A minibinder at the surface of a DUF4440 protein

The surface this minibinder covers on its target, a DUF4440 domain-containing protein, is made mostly of beta strands and glycine-rich loops. All structures and binding effects described here are computed, not measured.

The target sequence is: MKKIILGLFLAIAGTQWSAAQNSTADQEIIKLSREKWRWMADKNVAVLDSLFDEKSMFVHMGGSWGKQRELETIKSGGIWYKKADIHEVSVKVINNTAILLNRIDLLAVVGGNEVTNPFMVTEIYVKQNGNWKLGVLSFTRLLTPSGR

The 93-residue binder starts as: GGKVEVAGVLVRDENGDLAFDDDKEPKDDAEAKQDLVQALFILMFMDLEEVKGDPRLRAAVVKILRKMAAGAEKIGQKQLYKSTKELLEKVLQ

A model of the two together, with the target as the first chain:
């Protein structure tokens, strides 16, 4: 059963890119990105502090800032990343660097006000001492609604 | 014509300056709220020192925030009004 499933998955993977990018590193980064969105939604700043590299950069439509301002923003609810509805994900792993793009509809709460925006979000992870750390989170607002 | 949408009611005019889109035509109060909050999201995360240190930019942002506050009041959005006024006060300090 496992051998048949693995064989079919490998044979289909050449014609089907939408599922998982079909590598262990790709799957690890996709899972980590989904967990990151959940941790951001939960305002779990302790886990996010360990995930975010000390030199990490966060790029928003209104400006960019470093790790401490992003953690403070999440903790206070200055931006609450309430729900990321993920439509597409792609990953490229280059040595110790992983570049993930996810096309999302983000439900955010900004100053107590709910807003939904379509984004292409760039996430750059760097492997340090065997662990993936987030180095960049960058939001590009899409001109057309992300949806089907 | 010469306006470029940034987010919601926030645009760049033909001179490239940030401006309030007086021509926005939301279908209802819910859409009007969405347009205001999208603009507020951008403005809340601008570098406040950069804004206050650039008189042209500061004047544009103050004008936009005043129009946004009026818009929030018109549609009865008390939290949005409060958030908009708080940012305006920070820019004016």
């Amino acid at each position: 059963m496992k051998k048949i499933i693995l064989g079919l998955f490998l044979a289909i993977a050449g014609t089907q890119w939408s599922a998982a990018q079909n590598s262990t590193a790709d799957q690890e980064i996709i899972k980590l990105s989904r967990e990151k969105w959940r941790w951001m939604a939960d305002k779990n700043v302790a886990v996010l502090d360990s995930l975010f590299d000390e030199k990490s950069m966060f790029v928003h439509m209104g400006g960019s800032w470093g790790k401490q301002r992003e953690l403070e923003t999440i903790k206070s609810g200055g931006i609450w990343y309430k729900k990321a509805d993920i439509h597409e994900v792609s990953v490229k792993v280059i040595n110790n660097t992983a570049i993930l793009l996810n096309r999302i509809d983000l439900l955010a709460v900004v100053g107590g006000n709910e807003v939904t925006n379509p984004f292409m979000v760039t996430e750059i992870y760097v492997k340090q001492n065997g662990n993936w750390k987030l180095g960049v989170l960058s939001f590009t607002r899409l001109l057309t609604p992300s949806g089907r | 014509g010469g306006k470029v949408e940034v987010a919601g009611v926030l645009v760049r005019d033909e001179n490239g300056d940030l401006a309030f889109d007086d021509d926005k035509e939301p279908k209802d109060d819910a859409e009007a709220k969405q347009d205001l909050v999208q603009a507020l999201f951008i403005l809340m995360f601008m570098d406040l020192e950069e804004v206050k240190g650039d008189p042209r930019l500061r004047a544009a942002v103050v004008k936009i925030l005043r129009k946004m506050a009026a818009g929030a009041e018109k549609i009865g959005q008390k939290q949005l009004y409060k958030s908009t006024k708080e940012l305006l006060e920070k820019v004016l300090q």

The binder lays its first helix across the strands, while its fourth helix meets the target around Gly111 and Asn113. Each step mutates the best design so far, and a mutation is carried forward only if the design improves.

What does Phe41Val do to a first-helix position that touches the target's Met61, Ile79 and Val110? It is predicted to weaken binding. No reliable bound structure emerges, but valine is probably too short to span this hydrophobic patch.

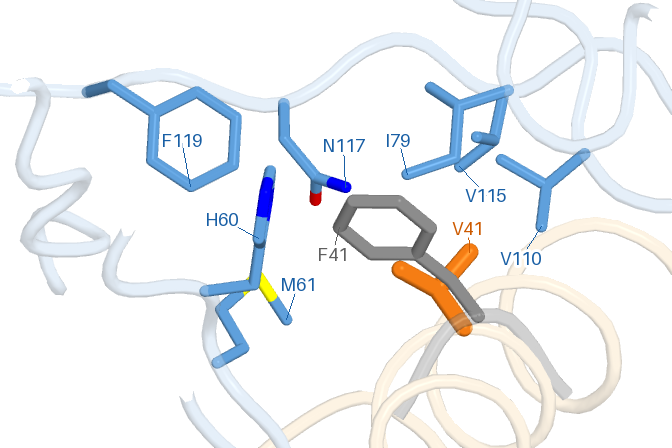
Phe41Val, with the old side chain in gray, the new one in orange and target residues including Met61, Ile79 and Val110 in blue. Each close-up shows one of several predicted models, with close polar atoms joined by dashes; the text goes by what most predictions agree on, which may be fewer bonds.

How does Gln38Arg fare, given that this first-helix glutamine touches the target's Val115 and hydrogen-bonds to Asn117? Predicted binding weakens, and the binder's placement is uncertain. A long, positive side chain may sit poorly near the target's Arg141.

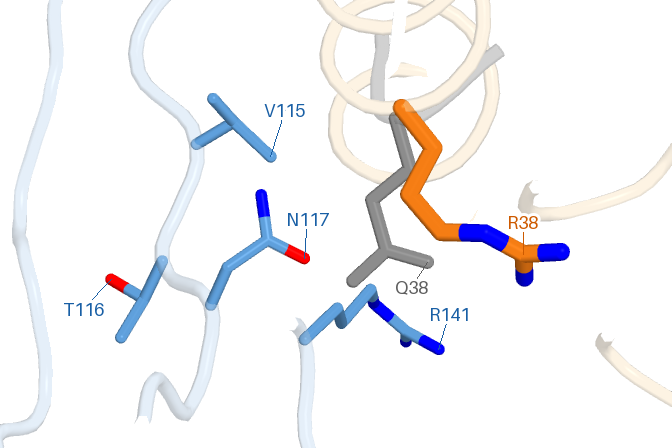
Gln38Arg, laid onto the earlier design's pose, near target Val115, Asn117 and Arg141.

What about Met46Lys, in the loop after the helix, where methionine rests against the target's Gly62? This is predicted to weaken binding sharply. With no trustworthy complex to inspect, one guess is that a charge is costly to bury here.

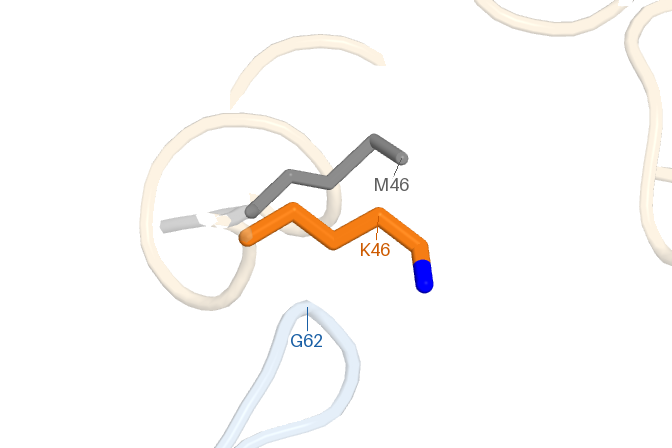
Met46Lys, laid onto the earlier design's pose, beside target Gly62.

What happens when Phe45Met replaces a first-helix ring lying against the target's Trp65, Thr73 and Ile79? Modelled binding stays about the same. Methionine keeps Trp65 and Ile79 and trades Thr73 for His60, suggesting that the ring is dispensable.

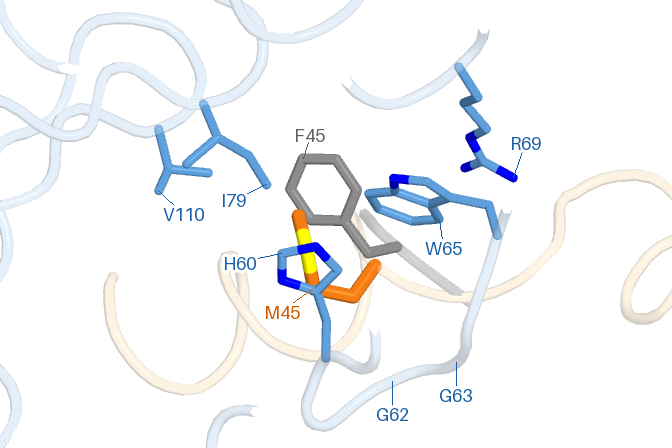
Phe45Met near target His60, Trp65 and Ile79.

What if Met46Asn changes the residue touching the target's Gly62, while Ser83Thr replaces a fourth-helix serine that hydrogen-bonds to the target's Asn113 and the backbone of Gly111? Computed binding is much weaker, with no dependable arrangement of the chains. Either a lost nonpolar contact or crowding by threonine's methyl group could be responsible.

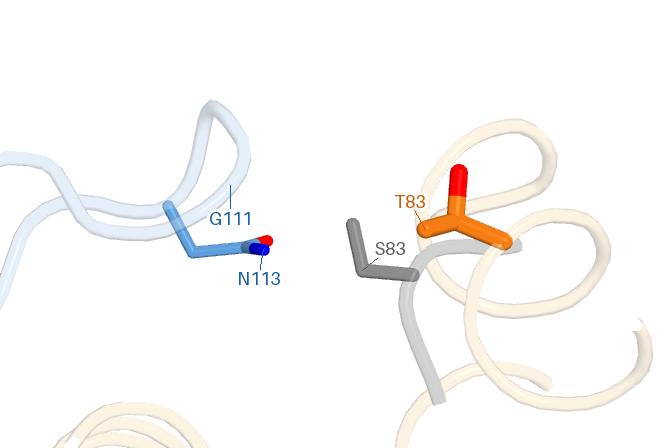
Ser83Thr, laid onto the earlier design's pose, beside target Gly111 and Asn113.

How does the binder respond to Asp47Ser, at a loop residue with no consistent target contact? Binding is predicted to weaken greatly, and the bound structure becomes uncertain. Direct contacts do not explain this, although the aspartate might shape the loop or attract the target's nearby Arg69.

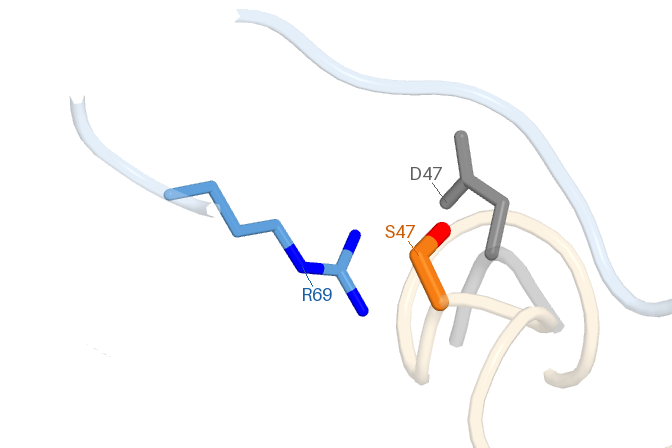
Asp47Ser, laid onto the earlier design's pose, near target Arg69.

What comes of Leu40Asn, where a first-helix leucine only grazes the target's Asn113? The prediction is much weaker binding, without a convincing complex. So slight a contact hardly accounts for that, and leucine may instead support the binder's fold, since asparagine is both polar and a poor helix former.

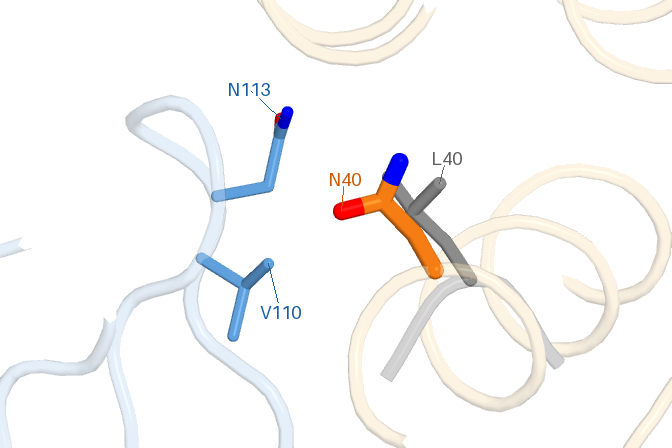
Leu40Asn near target Val110 and Asn113.

What does Ile42Tyr do where a first-helix isoleucine leans on the target's Met61? It is predicted to strengthen binding, and this becomes the best design so far. Tyrosine keeps Met61 and also reaches Gly62, plausibly because a flat ring can lie against the backbone that glycine leaves exposed.

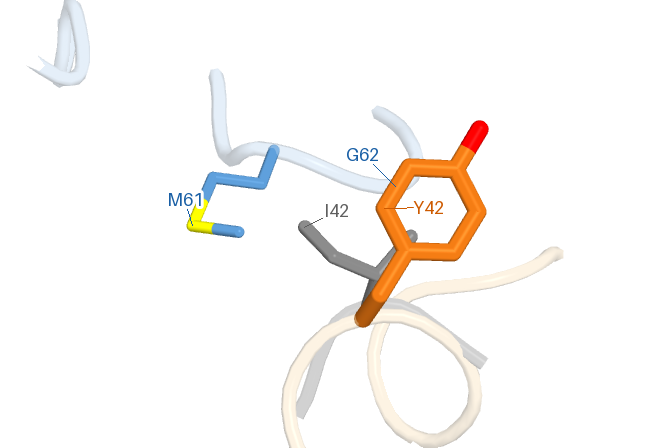
Ile42Tyr beside target Met61 and Gly62.

How about Ala7Met, on the binder's first strand, where alanine just brushes the target's Met61 and Arg141? Predicted binding is essentially unchanged, so alanine stays. Methionine settles against both residues, and the binder's Phe45 also meets Met61, but restraining a flexible side chain may cancel the benefit.

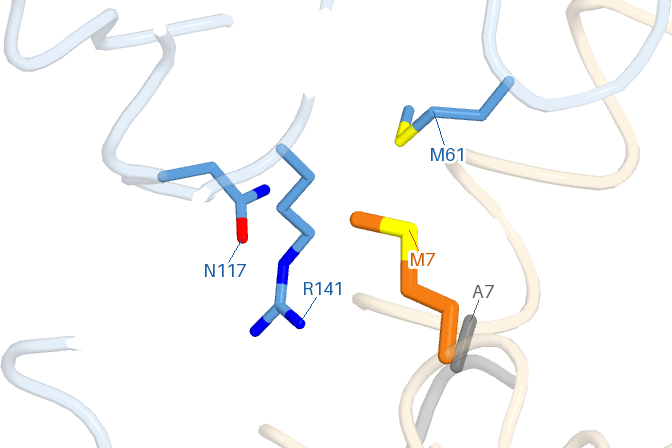
Ala7Met near target Met61, Asn117 and Arg141.

What follows from Phe45Val, now that the ring touches the target's His60, Gly62, Trp65 and Ile79? Computed binding holds roughly level, and phenylalanine stays. Valine keeps all but Ile79, which the binder's Phe41 picks up while losing the target's Ala108. The binder's Met44 also gains the target's Gly111, so neighbors may compensate for the smaller side chain.

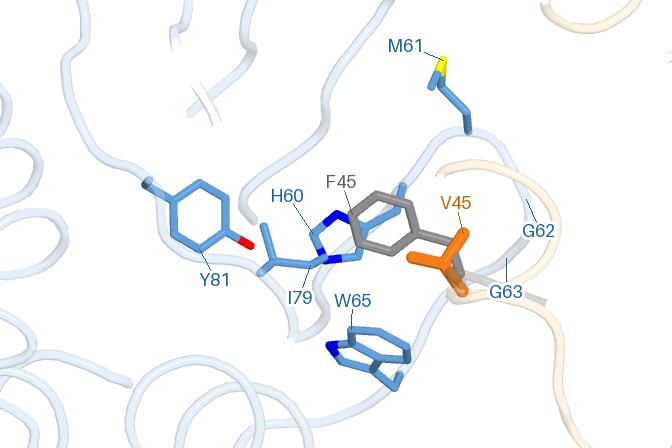
Phe45Val near target His60, Gly62, Trp65 and Ile79.

What if Gln38Ser shortens a residue that touches the target's Val115 and hydrogen-bonds to Thr116 and Asn117, while Met46Phe replaces one whose backbone hydrogen-bonds to the target's Arg69? Together they are predicted to weaken binding. Serine scarcely reaches Val115 and Asn117, phenylalanine rests on the target's Gly62, and the binder's Gln34 bonds to the Thr116 backbone. Lost hydrogen bonds at either mutated position could be the cause.

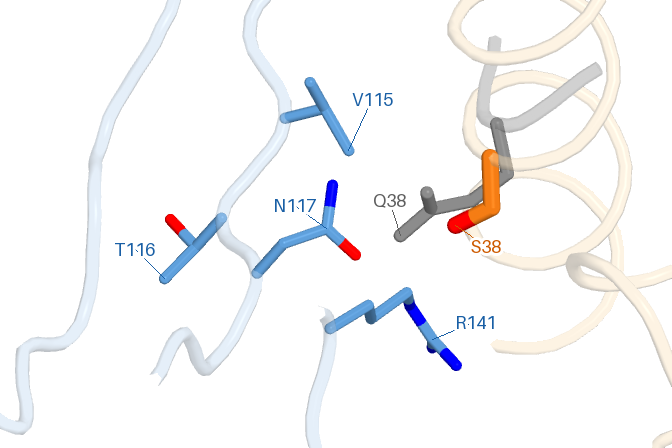
Gln38Ser near target Val115, Thr116 and Asn117.

How does Val37Ala affect a first-helix position that sits against the target's Asn113 and Val115? Modelled binding weakens. Alanine retains only Val115, and the binder's Gln38 loses its hydrogen bond to the target's Asn117. Valine's bulk probably helps seat the helix on this strand.

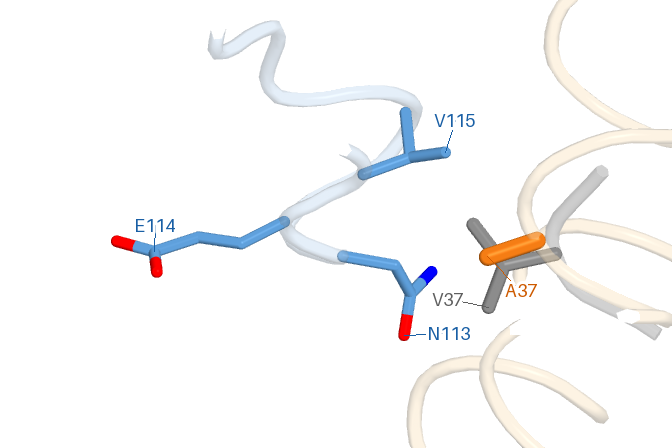
Val37Ala beside target Asn113, Glu114 and Val115.

What about Val37Trp at that same contact, paired with Ser83His at the serine bonded to the target's Gly111 and Asn113? A large weakening of binding is predicted, and the binder cannot be placed reliably. Both new side chains are bulkier and may crowd the area around Asn113, though their effects cannot be separated.

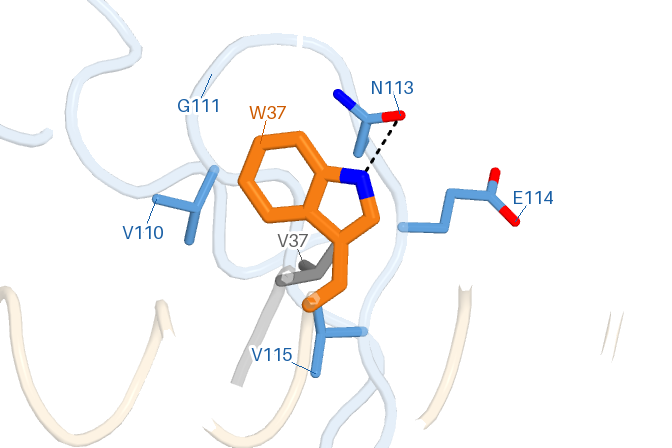
Val37Trp near target Gly111, Asn113 and Val115.

What happens with Phe41Trp and Phe45Thr, where the first ring touches the target's Met61, Ala108, Val110, Val115 and Phe119, and the second its His60, Gly62, Trp65 and Ile79? The pair is predicted to strengthen binding greatly, and both mutations join Tyr42 in the best design so far. Tryptophan keeps its predecessor's contacts and adds Ile79. Threonine still touches His60 and Trp65, hydrogen-bonds to the Gly62 backbone, and bonds backbone to backbone with the target's Gly63.

Elsewhere, the binder's Gln34 and Met44 gain hydrogen bonds to the target's Thr116 and Arg69 respectively, while its Gln38 leaves Val115. The larger ring probably fills the hydrophobic patch as the small polar residue satisfies exposed backbone, but neither mutation can be credited alone.

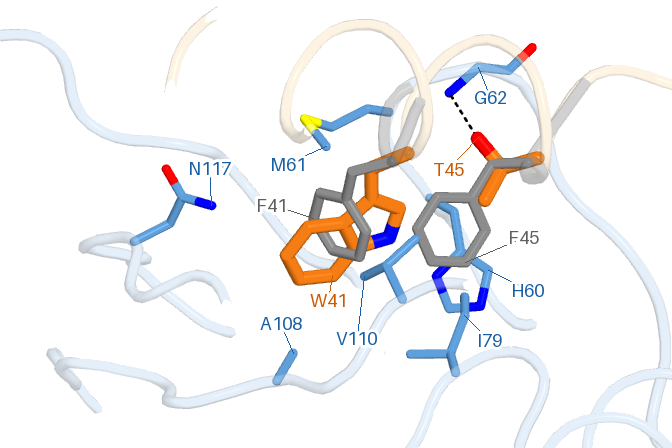
Phe41Trp and Phe45Thr among target His60, Met61, Gly62, Ile79 and Val110.

What does Gln38Thr do, with the glutamine now only hydrogen-bonding to the target's Asn117? Predicted binding strengthens, and the mutation is carried forward. Threonine keeps that bond and touches the target's Arg141, which gains a salt bridge to the binder's Glu5. The binder's Gln34 also bonds to Asn117, and its Trp41 reaches the target's Leu106. A compact side chain may let the surfaces close up, with a methyl group for packing that serine lacks.

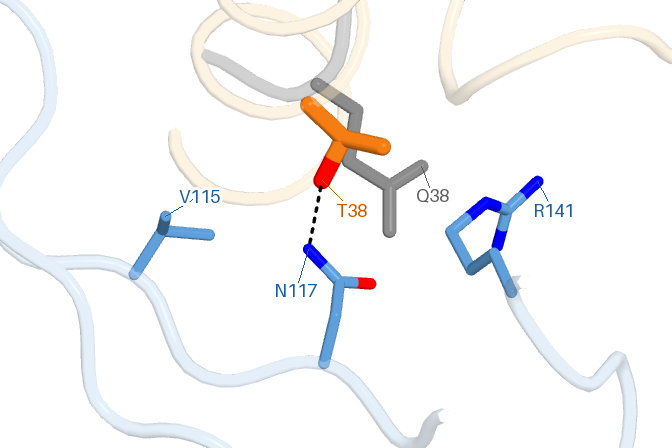
Gln38Thr near target Val115, Asn117 and Arg141.

How do Val37Trp and Thr45Asn fare, where valine touches the target's Asn113 and Val115, and threonine touches its His60 and Trp65 and bonds to Gly62 and Gly63? Binding is expected to weaken markedly. Tryptophan keeps valine's partners, while asparagine touches Gly62 and Trp65 and bonds to the target's Met61 backbone instead. The binder's Trp41 loses the target's Leu106 and Val115, and its Met44 loses the bond to Arg69, so either mutation may be nudging the helix out of position.

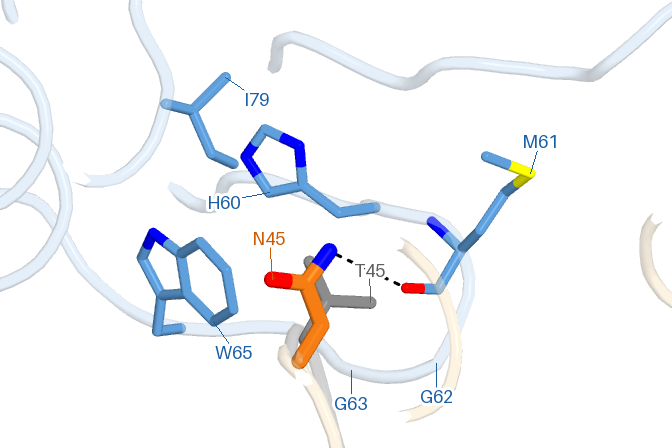
Thr45Asn near target Met61, Gly62, Gly63 and Trp65.

What about Met44Ile, where a first-helix methionine touches the target's Val110 and Gly111 and bonds to Arg69 through its backbone? Computed binding barely moves, so methionine stays. Isoleucine keeps the bond and Val110 and exchanges Gly111 for Ile79, while the binder's Leu40 gains Val110. This looks like an even trade of nonpolar contacts.

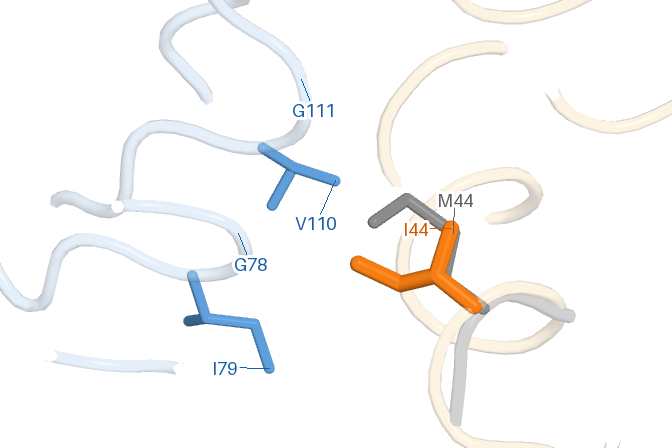
Met44Ile near target Ile79, Val110 and Gly111.

The best design overall carries Gln38Thr, Phe41Trp, Ile42Tyr and Phe45Thr, and is predicted to bind much more strongly than the start. Its sequence is: GGKVEVAGVLVRDENGDLAFDDDKEPKDDAEAKQDLVTALWYLMTMDLEEVKGDPRLRAAVVKILRKMAAGAEKIGQKQLYKSTKELLEKVLQ

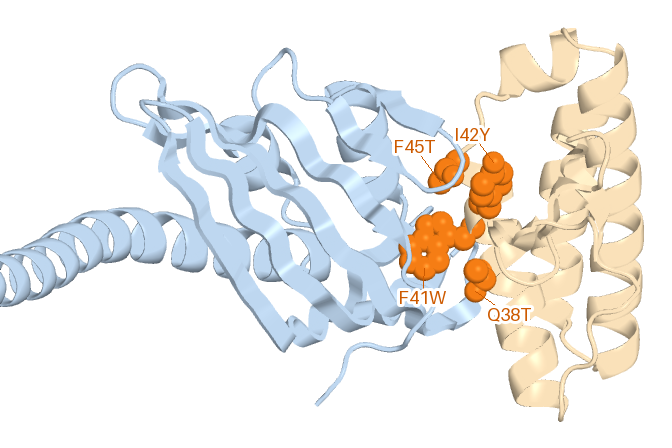
The final complex, with the target pale blue, the binder pale orange and the side chains that differ from the start as orange spheres.

For this target, the predictions favor a binder helix with a large aromatic at position 41, covering the hydrophobic patch around the target's Met61, Ile79 and Val110, and a tyrosine at 42 against Met61 and Gly62. They favor compact hydrogen-bonding residues on either side: threonine at 38 for the target's Asn117 and, in combination with Trp41, threonine at 45 for the backbone at Gly62 and Gly63. Valine suits binder position 37, and either methionine or isoleucine suits 44. Around this core, the binder's Glu5 pairs with the target's Arg141, its Gln34 bonds to Thr116 and Asn117, and its Gln79, Leu80 and Ser83 hold the stretch from Gly111 to Asn113.

The predictions disfavor shrinking binder positions 37 or 41, putting a positive charge at 38 or 46, and the combinations that add bulk at 37 or 83. They also favor keeping Leu40 and Asp47, even though these make little contact with the target.